Designing a minibinder against a Rhodococcus HutD family protein

The target is a HutD family protein from Rhodococcus, possibly just one domain of it.

Target sequence: MTTGREARIVRRSDRRTIPWANGAGTTAEIAAGAASRWRFSVATLEASSTFSPFPDIDRIFTVIGDHPVSLDFGGVHTLIPRLSPTAFAGERSPDCVAEGPTEAFNVMVHRSTTAASVDIVDIGAAQDVTADGRLAVLVLVLGGRLTTDLGPVDPGDCLLVERGSVRLSGQASVVVAKILART

The site combines strands, which carry Arg39, Ile57, Arg59, Met108 and His110, with loops around Trp20, Ser36 and Phe54. The binder has 63 residues.

Starting design: MEKTYTREEAIARAREKLKNKPNPKKMIKKMSAIIKANVGSDGLITEDKFEELFIAFKMRHYI

It meets the target mainly through its third helix and the tail that follows. Every structure here is a prediction, and each outcome is computed from such structures rather than measured. Replacements are always in the binder, and each mutant is built on and compared with the running best, initially the starting design.

1. What happens with arginine in place of Ile55, tyrosine in place of His61 and asparagine in place of Ile63? The mutant comes out behind in the prediction. Arg55 leaves the target's Phe54 and hydrogen-bonds to its Ala35 backbone, while Tyr61 keeps histidine's contacts. Asn63 bonds to the target's Asn22 and Ser49 but loses Leu45. The new hydrogen bonds may not repay the lost nonpolar contact.

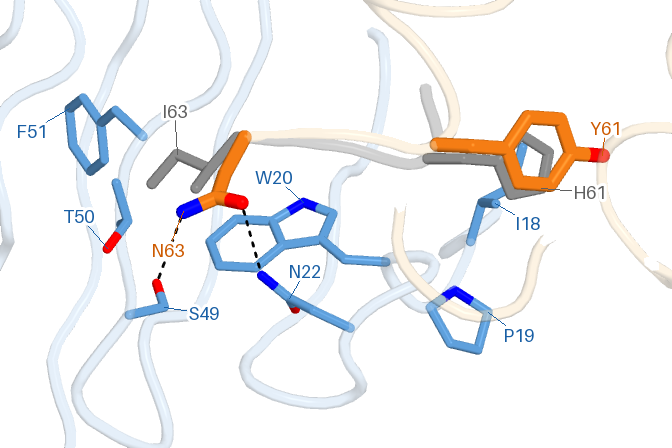
Asn63 and Tyr61 near the target's Ile18, Trp20 and Phe51, with old side chains gray, new ones orange and target residues blue. Dashes in these pictures mark polar contacts in a single prediction; only those that persist from model to model count as bonds in the text.

2. How about histidine in place of Arg60, asparagine in place of His61 and phenylalanine in place of Tyr62? The modelled interaction gets much weaker. His60 adds contact with the target's Glu29, and Phe62 still touches its Ala21, but Asn61 no longer reaches its Ile18. These modest shifts hardly explain so large a drop.

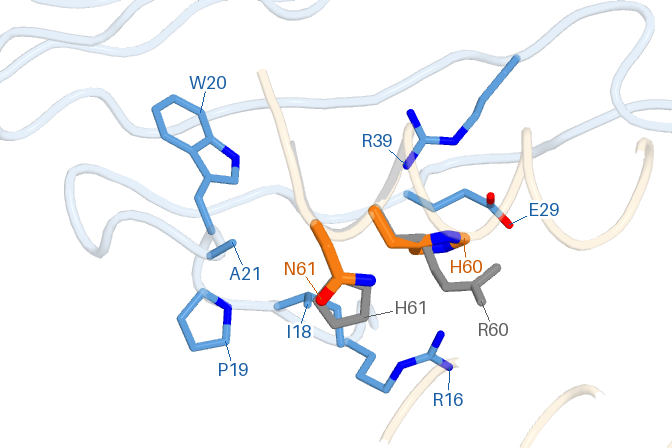
His60 and Asn61 with the target's Ile18, Ala21 and Glu29.

3. What follows from arginine in place of Ile55, serine in place of Met59 and alanine in place of Arg60? This is predicted to diminish binding sharply. Arg55 touches only the target's Ile57, and Ala60 stays against its Ile18. Ser59 bonds to the target's Arg39 but gives up methionine's contact with Ile57 and Met108, probably leaving that nonpolar patch underfilled.

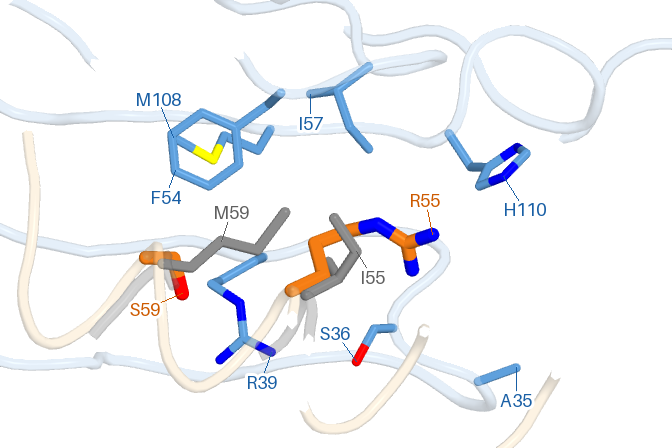
Ser59 and Arg55 with the target's Arg39, Ile57 and Met108.

4. What of methionine in place of Lys58, tyrosine in place of Met59 and asparagine in place of Ile63? The mutant comes out ahead in the prediction and becomes the running best. Met58 loses lysine's hydrogen bond to the target's Pro53 backbone but stays against its Phe54. Tyr59 lies on the target's Arg39, Phe54 and Met108, surfaces that plausibly suit a broad aromatic ring. Asn63 now pairs backbones with the target's Ser52. No single replacement can be credited.

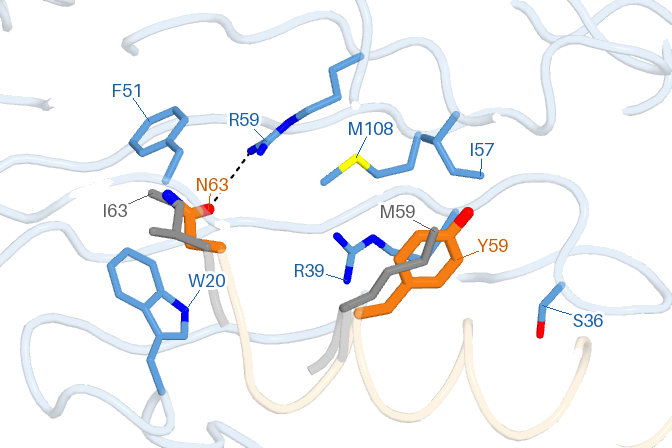
Asn63 and Tyr59 with the target's Trp20, Arg39, Phe51 and Met108.

5. Where do lysine in place of Asn23, histidine in place of Arg60 and leucine in place of Asn63 lead? They are predicted to destabilize the complex greatly. Lys23 only grazes the target's Ala21, where asparagine sat snugly. His60 gains a hydrogen bond to the target's Glu29, and Leu63 keeps asparagine's contacts, so the cause is unclear.

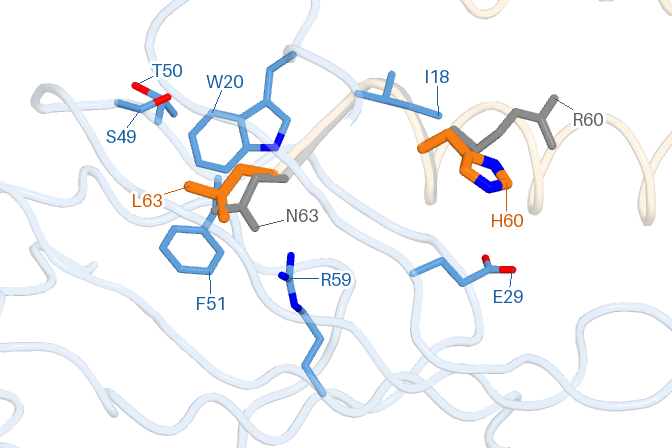
Leu63 and His60 with the target's Trp20, Glu29 and Phe51.

6. What do lysine in place of Pro22, aspartate in place of Glu52 and glutamate in place of Tyr62 do? The mutant falls far behind in the prediction, with no reliable placement on the target. Pro22 and Tyr62 both rested against the target's Ala21, and trading their rings for charged chains may spoil that fit.

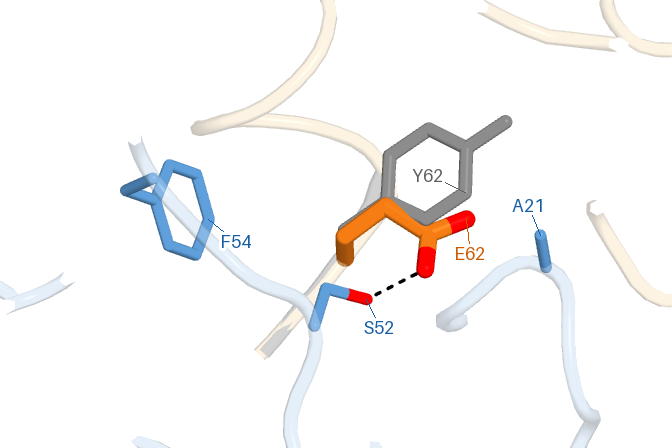
Glu62 with the target's Ala21, Ser52 and Phe54.

7. And leucine in place of Glu52, methionine in place of Ile55 and histidine in place of Tyr62? Predicted binding is much diminished. The old residues touched the target's Ala35, Ile57, Ala21 and Ser52, but the mutant's position is too uncertain to show what becomes of those contacts.

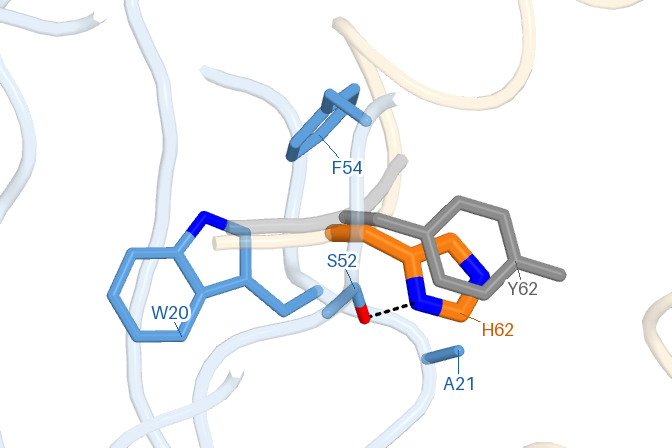
His62 with the target's Trp20, Ala21 and Ser52.

8. How does the design fare with leucine in place of Tyr59, lysine in place of Arg60 and aspartate in place of Asn63? The modelled interaction weakens greatly, and no dependable binding arrangement emerges. Losing the ring at 59 could matter, as could placing a negative charge where Asn63 met the target's Trp20 and Phe51.

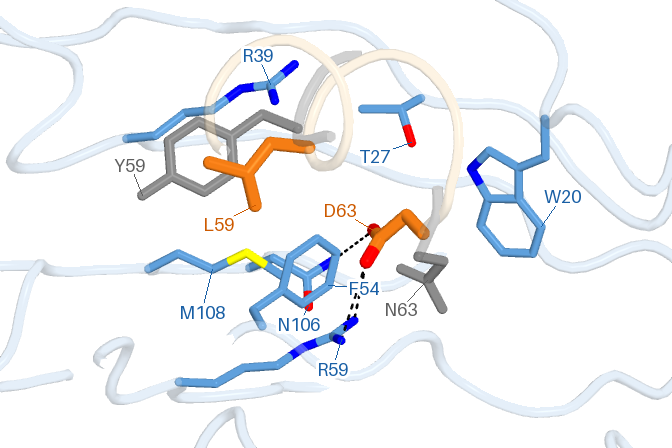
Asp63 and Leu59 with the target's Trp20, Arg39 and Phe54.

9. What results from arginine in place of Lys21 and phenylalanine in place of both Glu52 and Arg60? The complex is predicted to be strongly destabilized. Yet Arg21 gains a bond to the target's Pro53 backbone, Phe52 adds its Ser36, and Phe60 adds its Glu29. The contacts do not explain the loss, though acidic Glu29 may suit a positive neighbor better than a nonpolar one.

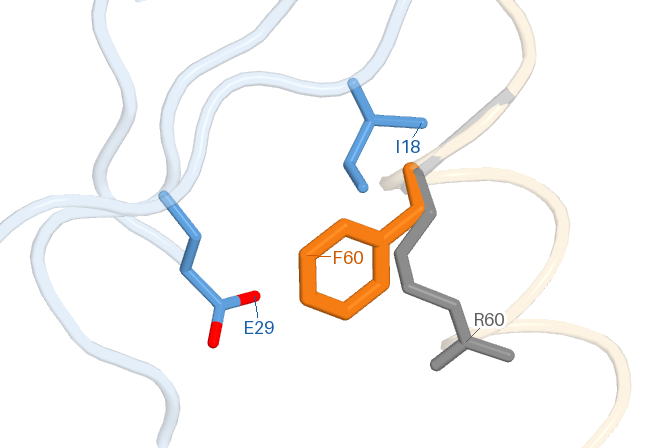
Phe60 with the target's Ile18 and Glu29.

10. What about leucine in place of Lys21, methionine in place of Ala56 and arginine in place of Asn63? The prediction puts this mutant far behind. Leu21 settles against the target's Pro53, while Met56, like alanine, only brushes its Ser36. Arg63 reaches the target's Leu45 and Cys96 and bonds to Ser49, but loses the Ser52 backbone pairing. Burying a charge in these largely nonpolar surroundings may be costly.

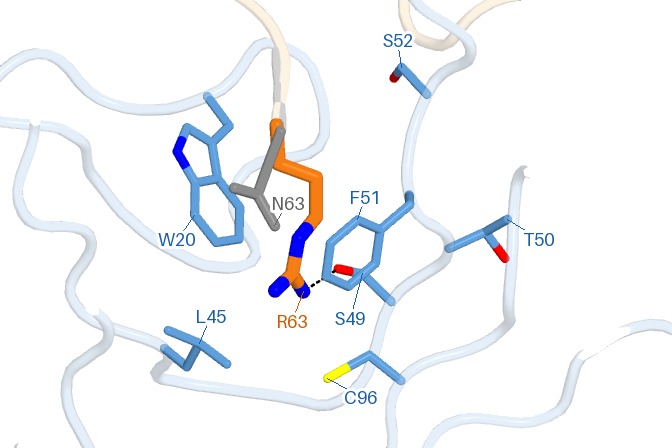
Arg63 with the target's Trp20, Leu45, Ser49 and Cys96.

11. What comes of methionine in place of Ile55, valine in place of Tyr62 and leucine in place of Asn63? They are predicted to diminish binding steeply. Met55 shifts from the target's Ile57 to its Phe54, and Leu63 retains asparagine's contacts. Val62 and the binder's Asn23 both lose the target's Ala21, and Tyr59 loses its backbone bond to the target's Arg39, suggesting a looser seating.

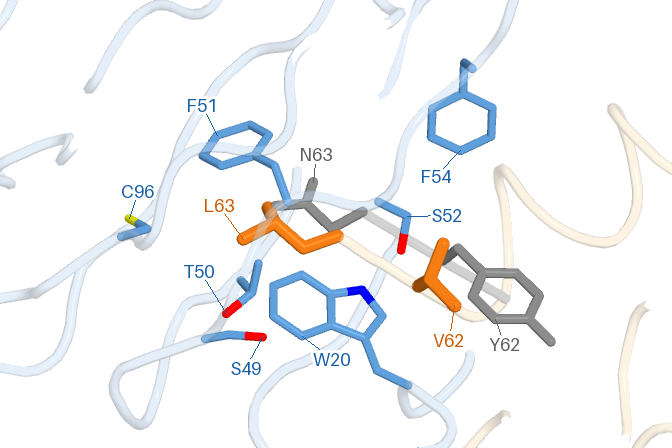
Leu63 and Val62 with the target's Trp20, Phe51 and Ser52.

12. How do isoleucine in place of Asn23, tyrosine in place of Met58 and isoleucine in place of Tyr62 perform? The modelled interaction becomes far weaker, and the binder cannot be positioned with confidence. Two of the old residues touched the target's Ala21 and the other its Phe54; which change does the harm is unresolved.

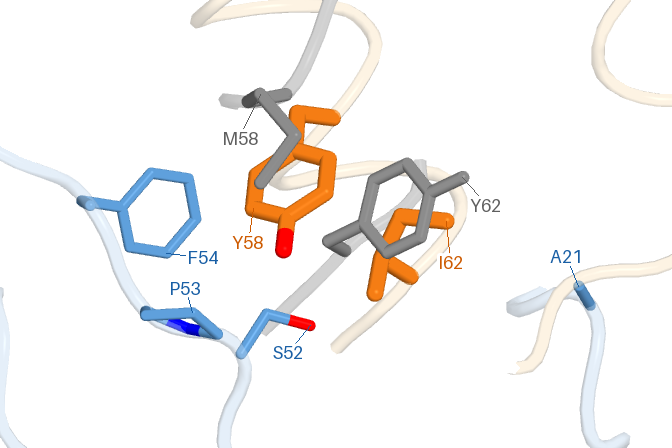
Ile62 and Tyr58 with the target's Ala21, Ser52 and Phe54.

13. What happens with arginine in place of Ile55, lysine in place of Arg60 and tyrosine in place of His61? The mutant is predicted to boost binding and becomes the running best. Arg55 keeps the target's Ile57, adds its His110, and donates hydrogen bonds to its Ala35 and Ser36 backbone. Tyr61 restores contact with the target's Ile18, lost in mutant 4, and Tyr59 spreads onto its Ser36 and Ile57. Lys60 stays on Ile18 despite nearing the target's like-charged Arg16. Arg55 and Tyr61 also appeared in mutant 1, so their value seems to depend on their neighbors.

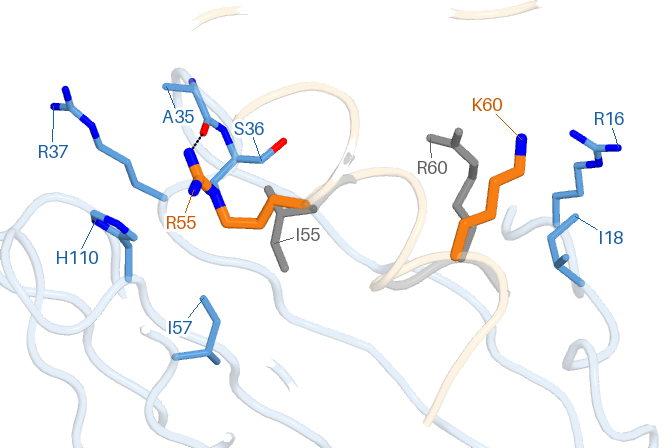
Arg55 and Lys60 with the target's Arg16, Ile18, Ala35, Ser36 and His110.

14. What is the effect of lysine in place of Arg13, glutamate in place of Ala37 and methionine in place of Phe54? Predicted binding is essentially unchanged, so the running best stays. None of these binder positions steadily touches the target, before or after. Arg55 slips off the target's Ser36 and Ile57 but keeps its hydrogen bonds.

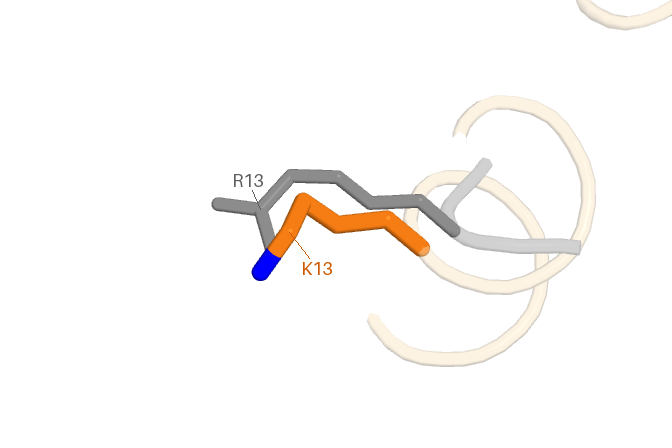
Lys13 in place of Arg13, with no target residue near enough to draw.

15. What of methionine in place of Tyr59, asparagine in place of Tyr62 and glutamine in place of Asn63? The mutant trails far behind in the prediction. Met59 lacks tyrosine's hydrogen bond to the target's Ser36 backbone, and Arg55 loses its bonds to that loop too, hinting that Tyr59 and Arg55 support each other. Asn62 merely skims the target, and Gln63 trades the target's Ser52 backbone for a bond to its Ser49.

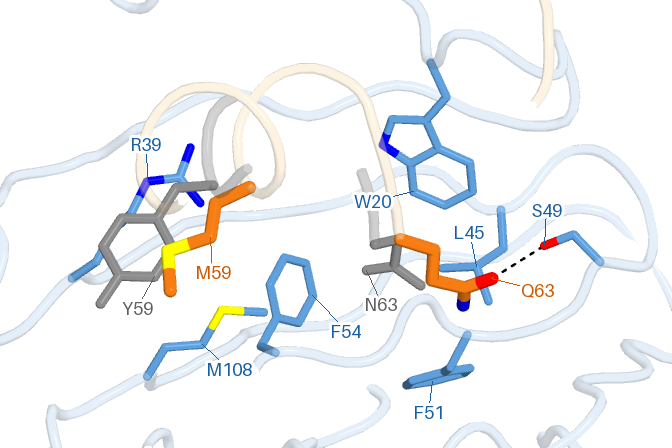
Gln63 and Met59 with the target's Trp20, Arg39, Ser49 and Met108.

16. And tyrosine in place of Arg55, threonine in place of Ala56 and glutamine in place of Tyr59? These are predicted to destabilize the complex severely. Thr56 bonds to the target's Ser36, but Tyr55 makes none of arginine's hydrogen bonds. Gln59 keeps only the target's Arg39 and Met108, probably a poor substitute for the ring's wide coverage.

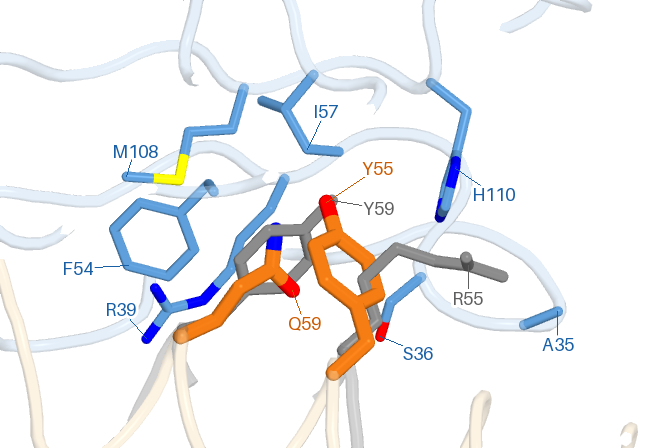
Gln59 and Tyr55 with the target's Ser36, Arg39, Phe54 and Met108.

17. What do aspartate in place of Glu52 and phenylalanine in place of both Met58 and Lys60 bring? The modelled interaction is far weaker, with no trustworthy pose. Although Phe60 removes a positive charge near the target's Arg16, two new rings might crowd its Phe54 and Ile18.

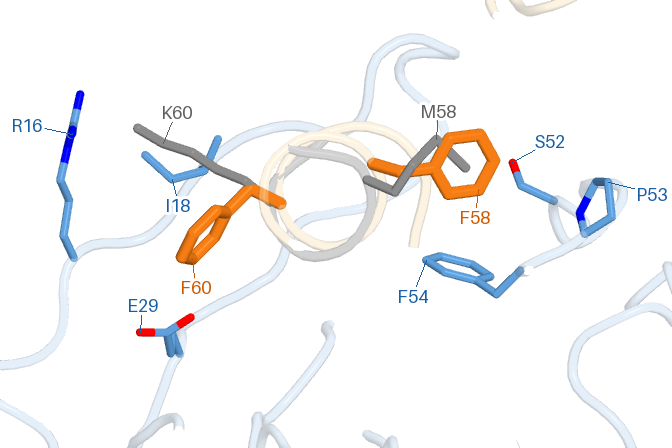
Phe60 and Phe58, laid onto the earlier design's pose, with the target's Arg16, Ile18 and Phe54.

The best design overall is mutant 13, which carries Arg55, Met58, Tyr59, Lys60, Tyr61 and Asn63. It comes out far ahead of the start in the prediction, with a confidently modelled interface.

Final design: MEKTYTREEAIARAREKLKNKPNPKKMIKKMSAIIKANVGSDGLITEDKFEELFRAFMYKYYN

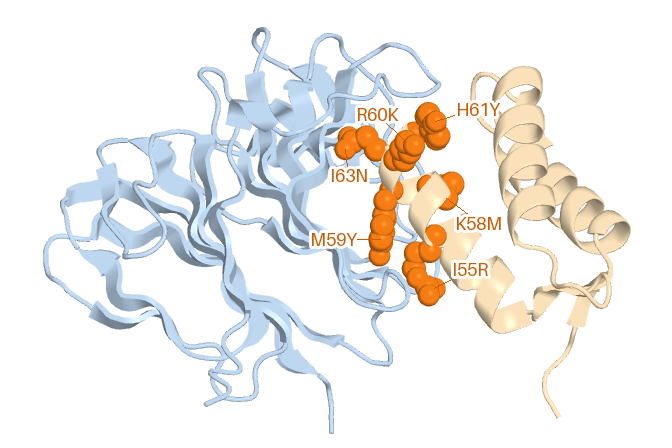
The whole final complex, with the target pale blue, the binder pale orange and side chains that differ from the start as orange spheres.

The predictions favor an interface carried by binder position 55 and positions 58 to 63, though replacements always came in groups, so each preference is an inference. Tyrosine at 59 covers the target's Arg39, Phe54, Ile57 and Met108 and joins arginine at 55 in bonding to the backbone around the target's Ser36. Flexible methionine at 58 suits the target's Phe54, while a long basic side chain at 60 and tyrosine at 61 lie against its Ile18. Tyr62, Pro22 and Asn23 surround the target's Ala21, and compact, neutral asparagine at 63 fits beside its Trp20 and Phe51 while bonding to its Ser52 and Arg59.

The predictions discourage smaller side chains at 59, rings at 58 or 60, charge at 63, and replacing Glu52 or Tyr62. They also caution against simply adding contacts, since several mutants gain some and still fall far behind.